A binder for this site has to deal with two kinds of chemistry at once. The target, a 2Fe-2S iron-sulfur cluster binding domain-containing protein from Sphingomonadales, presents a helical stretch in which carboxylates alternate with nonpolar side chains, bordered by loops with exposed backbone. Covering the nonpolar parts means coming close to acids that are costly to strip of water.

The target sequence is: MTLVTVRRRDGTTQSLDWTGAGSLMEALRDAGHDVAGTCGGSCSCGTCHVYVDADAVAGLVAASEDERDMLDALADVVAVTPCSRLACQLRCDGRAALAIEIAPQP

The starting binder is a nanobody (VHH): QVQLQESGGGLVQAGGSLRLSCAASGYVSSIILTGWYRQAPGKEREFVAAILSGGSTNYADSVKGRFTISRDNAKNTVYLQMNSLKPEDTAVYYCAAKLKGLRGRKYWGQGTQVTVSS

Residues are numbered sequentially along each chain, not by an antibody scheme. Every structure and every verdict on binding here comes from computation, and none from measurement.

At the start, the binder's CDR3 faces the target's acids E65, D69, D72 and D76. CDR1 rests on the helix near target A73, while CDR2 reaches the target's S44 and C45 on one side and V77 and P106 on the other. From the framework, Y37 hydrogen bonds to target D76 and F47 lies against target V77. Each design is compared with the reference, the best binder so far, which is initially this one. All changes are in the binder.

The first design makes G54->W in CDR2, where the glycine forms a backbone-to-backbone hydrogen bond with target S44. Its predicted binding is on par with that of the reference, which stays in place. The indole spreads over the target's C45, G46, T47, M70, L74 and P106, and binder I32 now reaches target M70. However, the glycine's hydrogen bond disappears, as do those from binder S53 and S56 to the same loop, with S56 turning to target P106. The added packing seems only to repay what is lost.

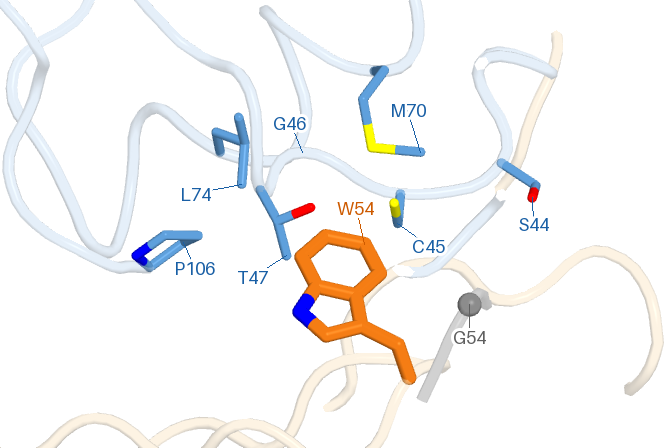
G54->W near the target's S44 to T47, M70, L74 and P106, with the old side chain in gray, the new one in orange and target residues in blue. Only one of the repeated predictions is pictured each time, with dashes for its possible hydrogen bonds; the text goes by what most predictions agree on, which may be fewer bonds.

R103->Y replaces a CDR3 arginine that forms salt bridges with target E65 and D69 and lies along R68, D69 and D72, close to the like charge of R68. Introduce it and the prediction is a decline in binding, so the arginine stays. Tyrosine covers the same three residues and hydrogen bonds to D69, but cannot form salt bridges. On so acidic a surface, the positive charge is probably worth more than relief from one repulsion.

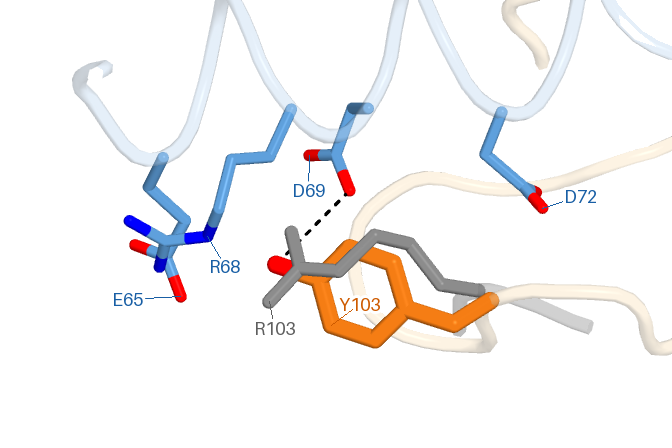
R103->Y beside target E65, R68, D69 and D72.

G54->K puts a lysine in place of the glycine that bonds to the backbone of target S44. This variant is predicted to perform worse than the reference and is set aside. The lysine lies against target C39, S44 and C45 without finding an acid, and both the glycine's hydrogen bond and that from binder S56 to target C45 are lost. It appears to disturb the loop contacts as tryptophan does, without the broad packing in return.

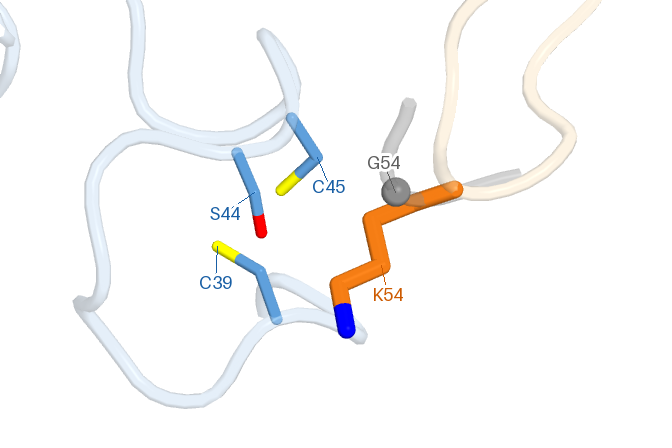
G54->K beside target C39, S44 and C45.

K98->R alters a CDR3 lysine that bridges target D72 and D76, hydrogen bonds to the backbone of D72 and touches A73. The variant is expected to lose affinity, and the lysine is retained. Arginine keeps the salt bridge to D76 but neither polar link to D72, while binder R103 switches from target E65 to D72. Charge alone is evidently not enough here: the compact ammonium group probably fits between the two aspartates better than a broad guanidinium.

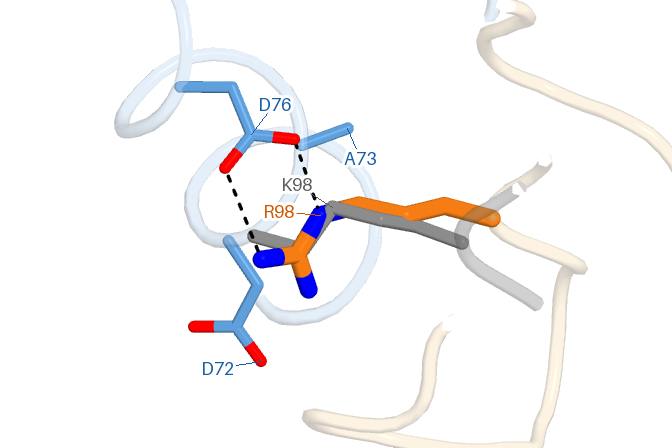
K98->R with target D72, A73 and D76.

G101->E adds a side chain where CDR3 makes a backbone hydrogen bond to target D69. In terms of computed binding, it is a step backward and goes no further. The hydrogen bond survives, but the glutamate gains no contact and binder K98 loses its packing against target D72. Repulsion from the target's nearby acids is the likely cause.

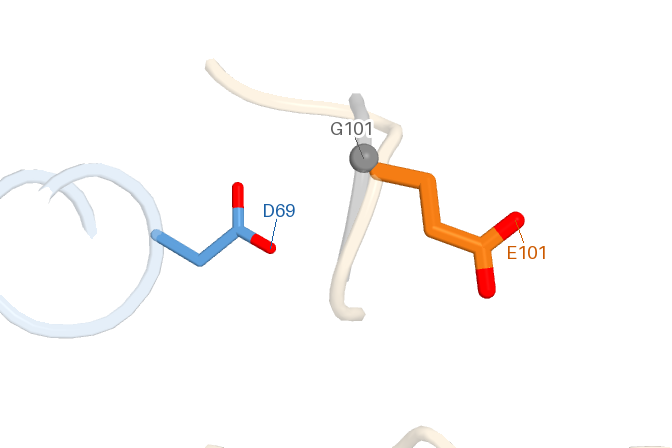
G101->E next to target D69.

T57->A trims a CDR2 threonine that only grazes target P106. Predicted binding matches that of the reference, so the threonine remains. Alanine is just as marginal to the interface, which suggests that the threonine's hydroxyl and methyl contribute little.

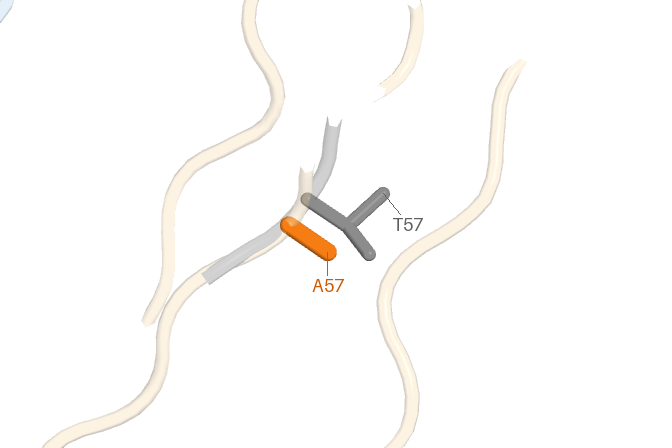
T57->A, with no target residue near enough to be drawn.

I32->T changes a CDR1 isoleucine that sits against target D69 and A73. The computed result is an improvement in binding, and this design becomes the reference. Threonine only brushes target D69, M70 and A73, while binder L52 settles onto A73 and binder R103 loses some packing on D69. A smaller, more polar residue may be easier to accommodate beside the aspartate and may let CDR2 seat itself, although the contacts do not establish this.

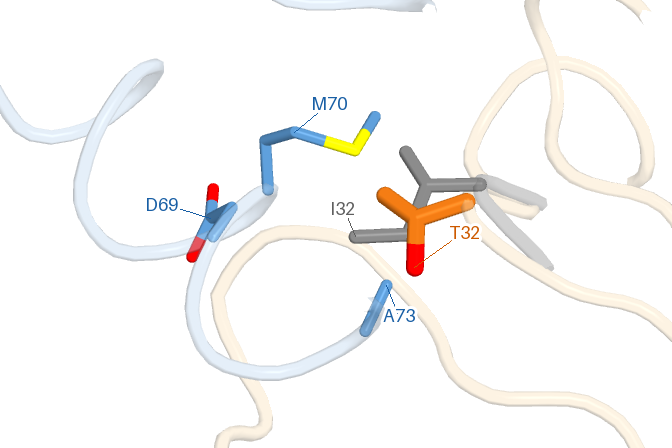
I32->T facing target D69, M70 and A73.

A50->V + T57->D changes two CDR2 residues in faint contact with the target, the alanine at V77 and the threonine at P106. The pair is predicted to perform worse than the reference, and neither change is kept. Valine now packs against V77, and the aspartate stays peripheral. Crowding by the valine or extra negative charge near an acidic target could be responsible, but the two cannot be separated.

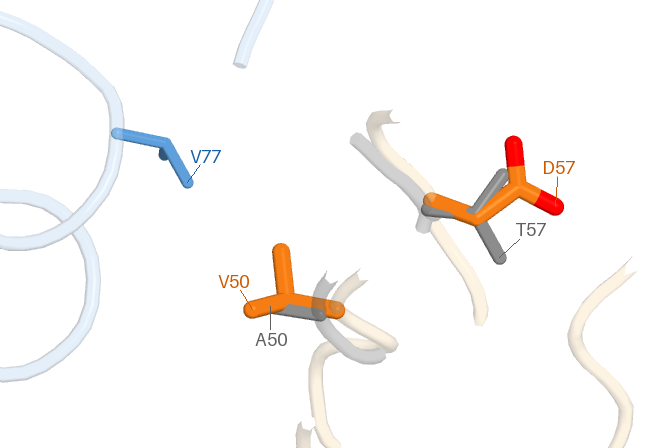
A50->V + T57->D, shown with target V77.

G54->W is now made with T32 present, again replacing the glycine bonded to the backbone of target S44. The variant is predicted to gain affinity and takes over as the reference. As before, the indole covers target C45, G46, T47, M70, L74 and P106 at the expense of the hydrogen bonds to that loop. The two backgrounds differ only at binder position 32. Since I32 also pressed on M70 in the earlier tryptophan design, the smaller threonine may leave the ring more room. A change that is neutral in one background can pay in another.

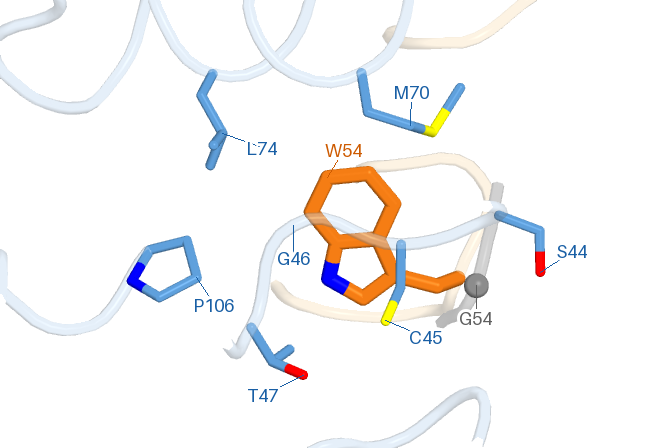
G54->W in the T32 background, with the target's S44 to T47, M70, L74 and P106.

G104->R replaces a CDR3 glycine whose backbone hydrogen bonds to target D72. For predicted binding it is neither a gain nor a loss, and the reference stands. The backbone bond persists and the arginine forms no salt bridge. Positive charge without a partner seems to add little, even near this helix.

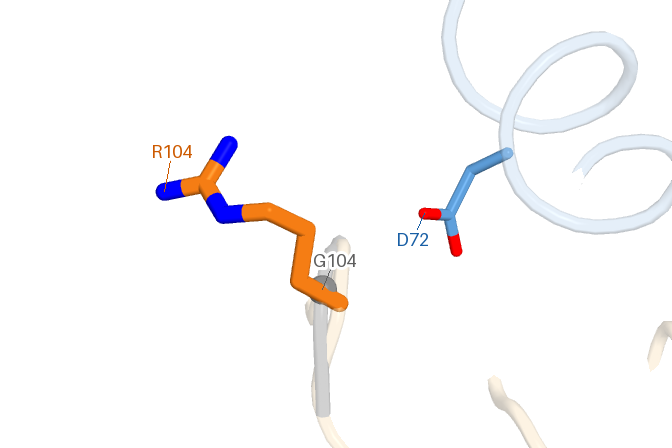
G104->R next to target D72.

N58->W + G101->R changes a CDR2 asparagine resting on target V77 and the CDR3 glycine whose backbone bonds to target D69. Modelled binding is stronger than that of the reference, and both changes are carried forward. W58 extends across target V77, V78, Q105 and P106. R101 keeps the backbone bond, lies along target E65 and D69, and forms salt bridges with D66 and D69. Each looks suited to its patch, a large ring on a mostly nonpolar surface and a cation among acids, but this design cannot divide the credit.

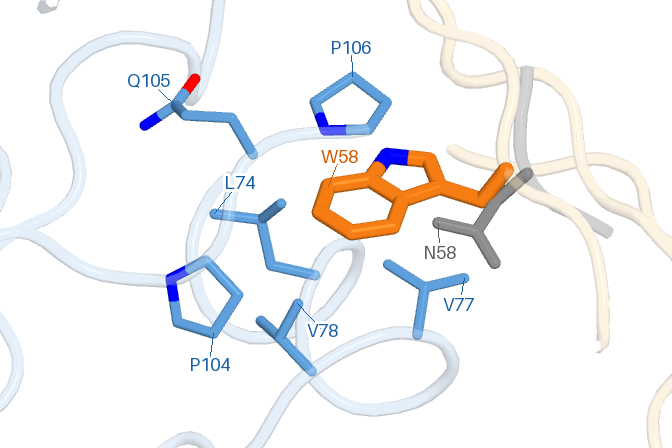
N58->W with target L74, V77, V78 and P104 to P106.

T32->K + R103->N alters the threonine lightly touching target M70 and A73, along with the arginine that bridges target E65 and D69. Together they bring a steep decline in predicted binding and are discarded. K32 makes no salt bridge, N103 hardly reaches target D72, and binder K98 loses its salt bridge to D72, although binder R101 picks up target E65. Losing the charge at 103 fits the tyrosine result, but the long lysine at 32 may share the blame.

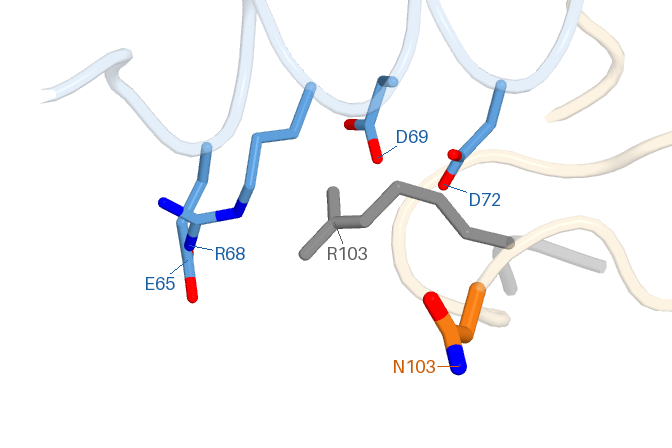
R103->N with target E65, R68, D69 and D72.

T57->I + W58->I changes the threonine at the fringe of target P106 and the tryptophan spanning target V77, V78, Q105 and P106. This variant is predicted to perform far worse than the reference, which is kept. I57 remains peripheral, and I58 holds V77 and P106 but misses V78 and Q105. The reduced coverage at 58 is the more visible suspect, though an effect of I57 cannot be excluded.

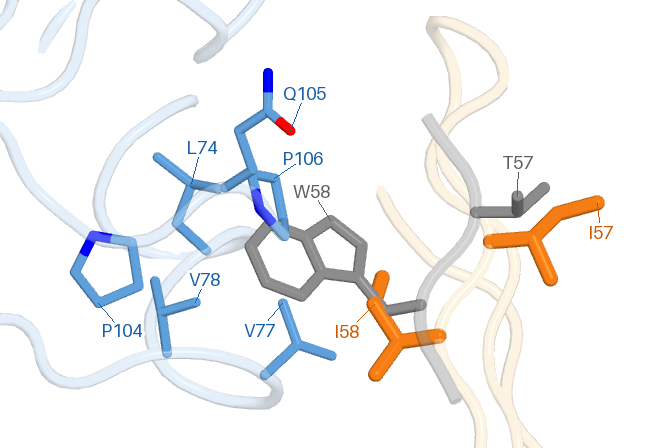
T57->I + W58->I near target L74, V77, V78 and P104 to P106.

W58->R replaces only that tryptophan, with its contacts to target V77, V78, Q105 and P106. The variant is expected to lose affinity and is not adopted. Arginine packs on V77 and hydrogen bonds to its backbone, but leaves the other three uncovered. This single change supports a role for W58 itself, probably because a flat ring covers the patch in a way that a flexible charged chain cannot.

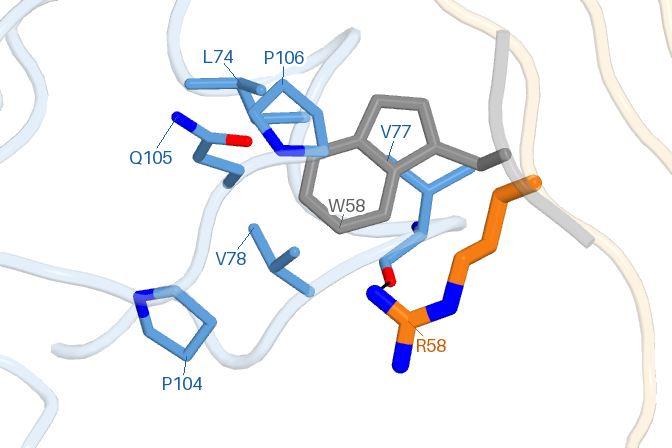
W58->R near target L74, V77, V78 and P104 to P106.

R103->K shortens the residue that bridges target E65 and D69 and lies against R68 and D72. Computed binding shows neither a gain nor a loss, so the reference keeps its arginine. Lysine touches only D72, with no salt bridges but also no close approach to R68. Those particular bridges therefore look dispensable, at least with binder R101 present. Taken with the tyrosine and asparagine designs, this suggests that positive charge at 103 matters more than its exact pairing.

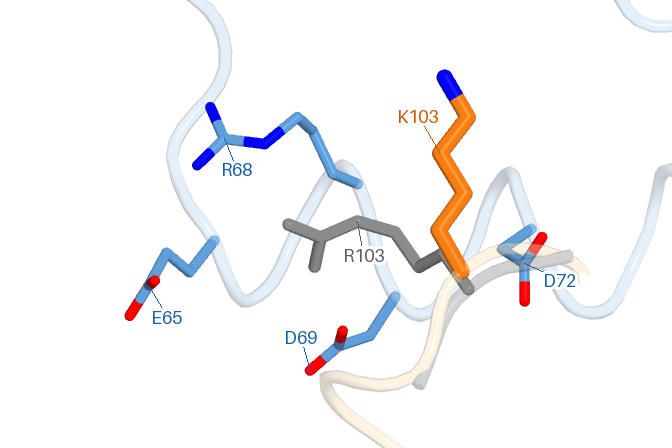
R103->K with target E65, R68, D69 and D72.

K106->F replaces a CDR3 lysine that packs against target D76 and forms a salt bridge with it. Predicted binding is weaker than that of the reference, and the lysine stays. Phenylalanine still touches D76, but the salt bridge is gone, and binder K98 loses its own hold on that aspartate. The ring probably screens the carboxylate from water while depriving it of both counter-charges.

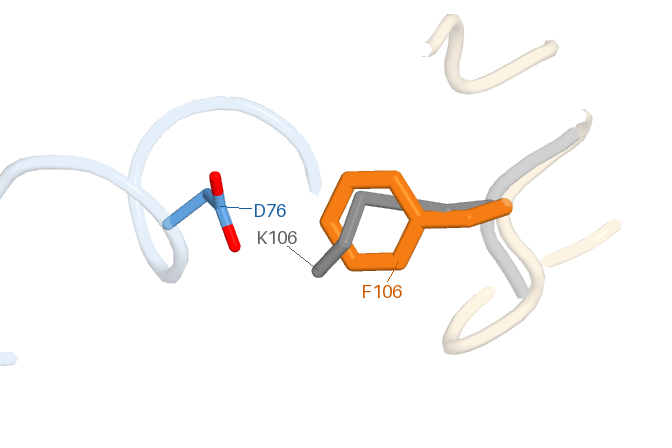
K106->F against target D76.

L52->K + T57->G changes the CDR2 leucine resting on target A73 and the threonine at the edge of target P106. The prediction is a large decline in binding, and the pair is rejected. The binder shifts its pose: K52 lies against target S44 and M70 and hydrogen bonds to the S44 backbone, G57 has no consistent contact, and binder W54 loses target C45, G46 and M70. The lysine may be displacing the tryptophan, or the glycine may loosen CDR2, and neither is tested alone.

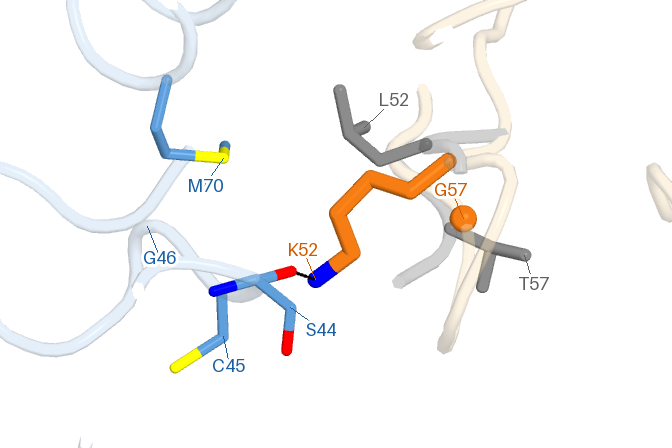
L52->K + T57->G with target S44, C45, G46 and M70, the old binder superimposed on the new pose.

The best design overall carries I32->T + G54->W + N58->W + G101->R. It is predicted to bind far better than the starting nanobody, with a confidently modelled interface.

Its sequence is: QVQLQESGGGLVQAGGSLRLSCAASGYVSSITLTGWYRQAPGKEREFVAAILSWGSTWYADSVKGRFTISRDNAKNTVYLQMNSLKPEDTAVYYCAAKLKRLRGRKYWGQGTQVTVSS

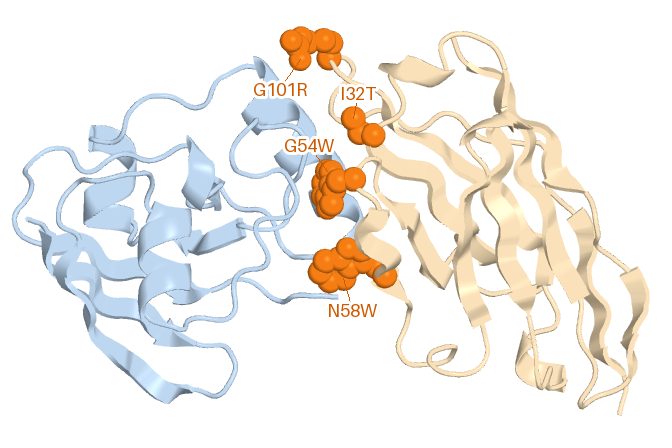
The complete final complex, with the target in pale blue, the binder in pale orange and the side chains that differ from the start as orange spheres.

Against this target, the predictions favor a positively charged CDR3 along the acidic helix and large aromatic rings in CDR2 on the surfaces beside it. The binder's K98 and K106 serve the target's D72 and D76, with lysine preferred over arginine at 98. Position 103 accepts either cation, and R101 reaches target D66 and D69, although its benefit is seen only together with W58. Tryptophan at 58 covers target V77, V78, Q105 and P106. Tryptophan at 54 covers target C45, G46, M70 and L74, and helps when position 32 is threonine rather than isoleucine. Binder L33 and L52 on target A73, Y37 on D76 and F47 on V77 round out the interface, though none is tested individually.

The predictions argue against an acid at 101, uncharged replacements at 103 or 106, and cations at 54 or 58, where they find no carboxylate. Arginine at 104 and alanine at 57 offer no expected gain. Position 57 makes little contact, but its other substitutions appear only in pairs that fare worse, so it should not be assumed free to vary.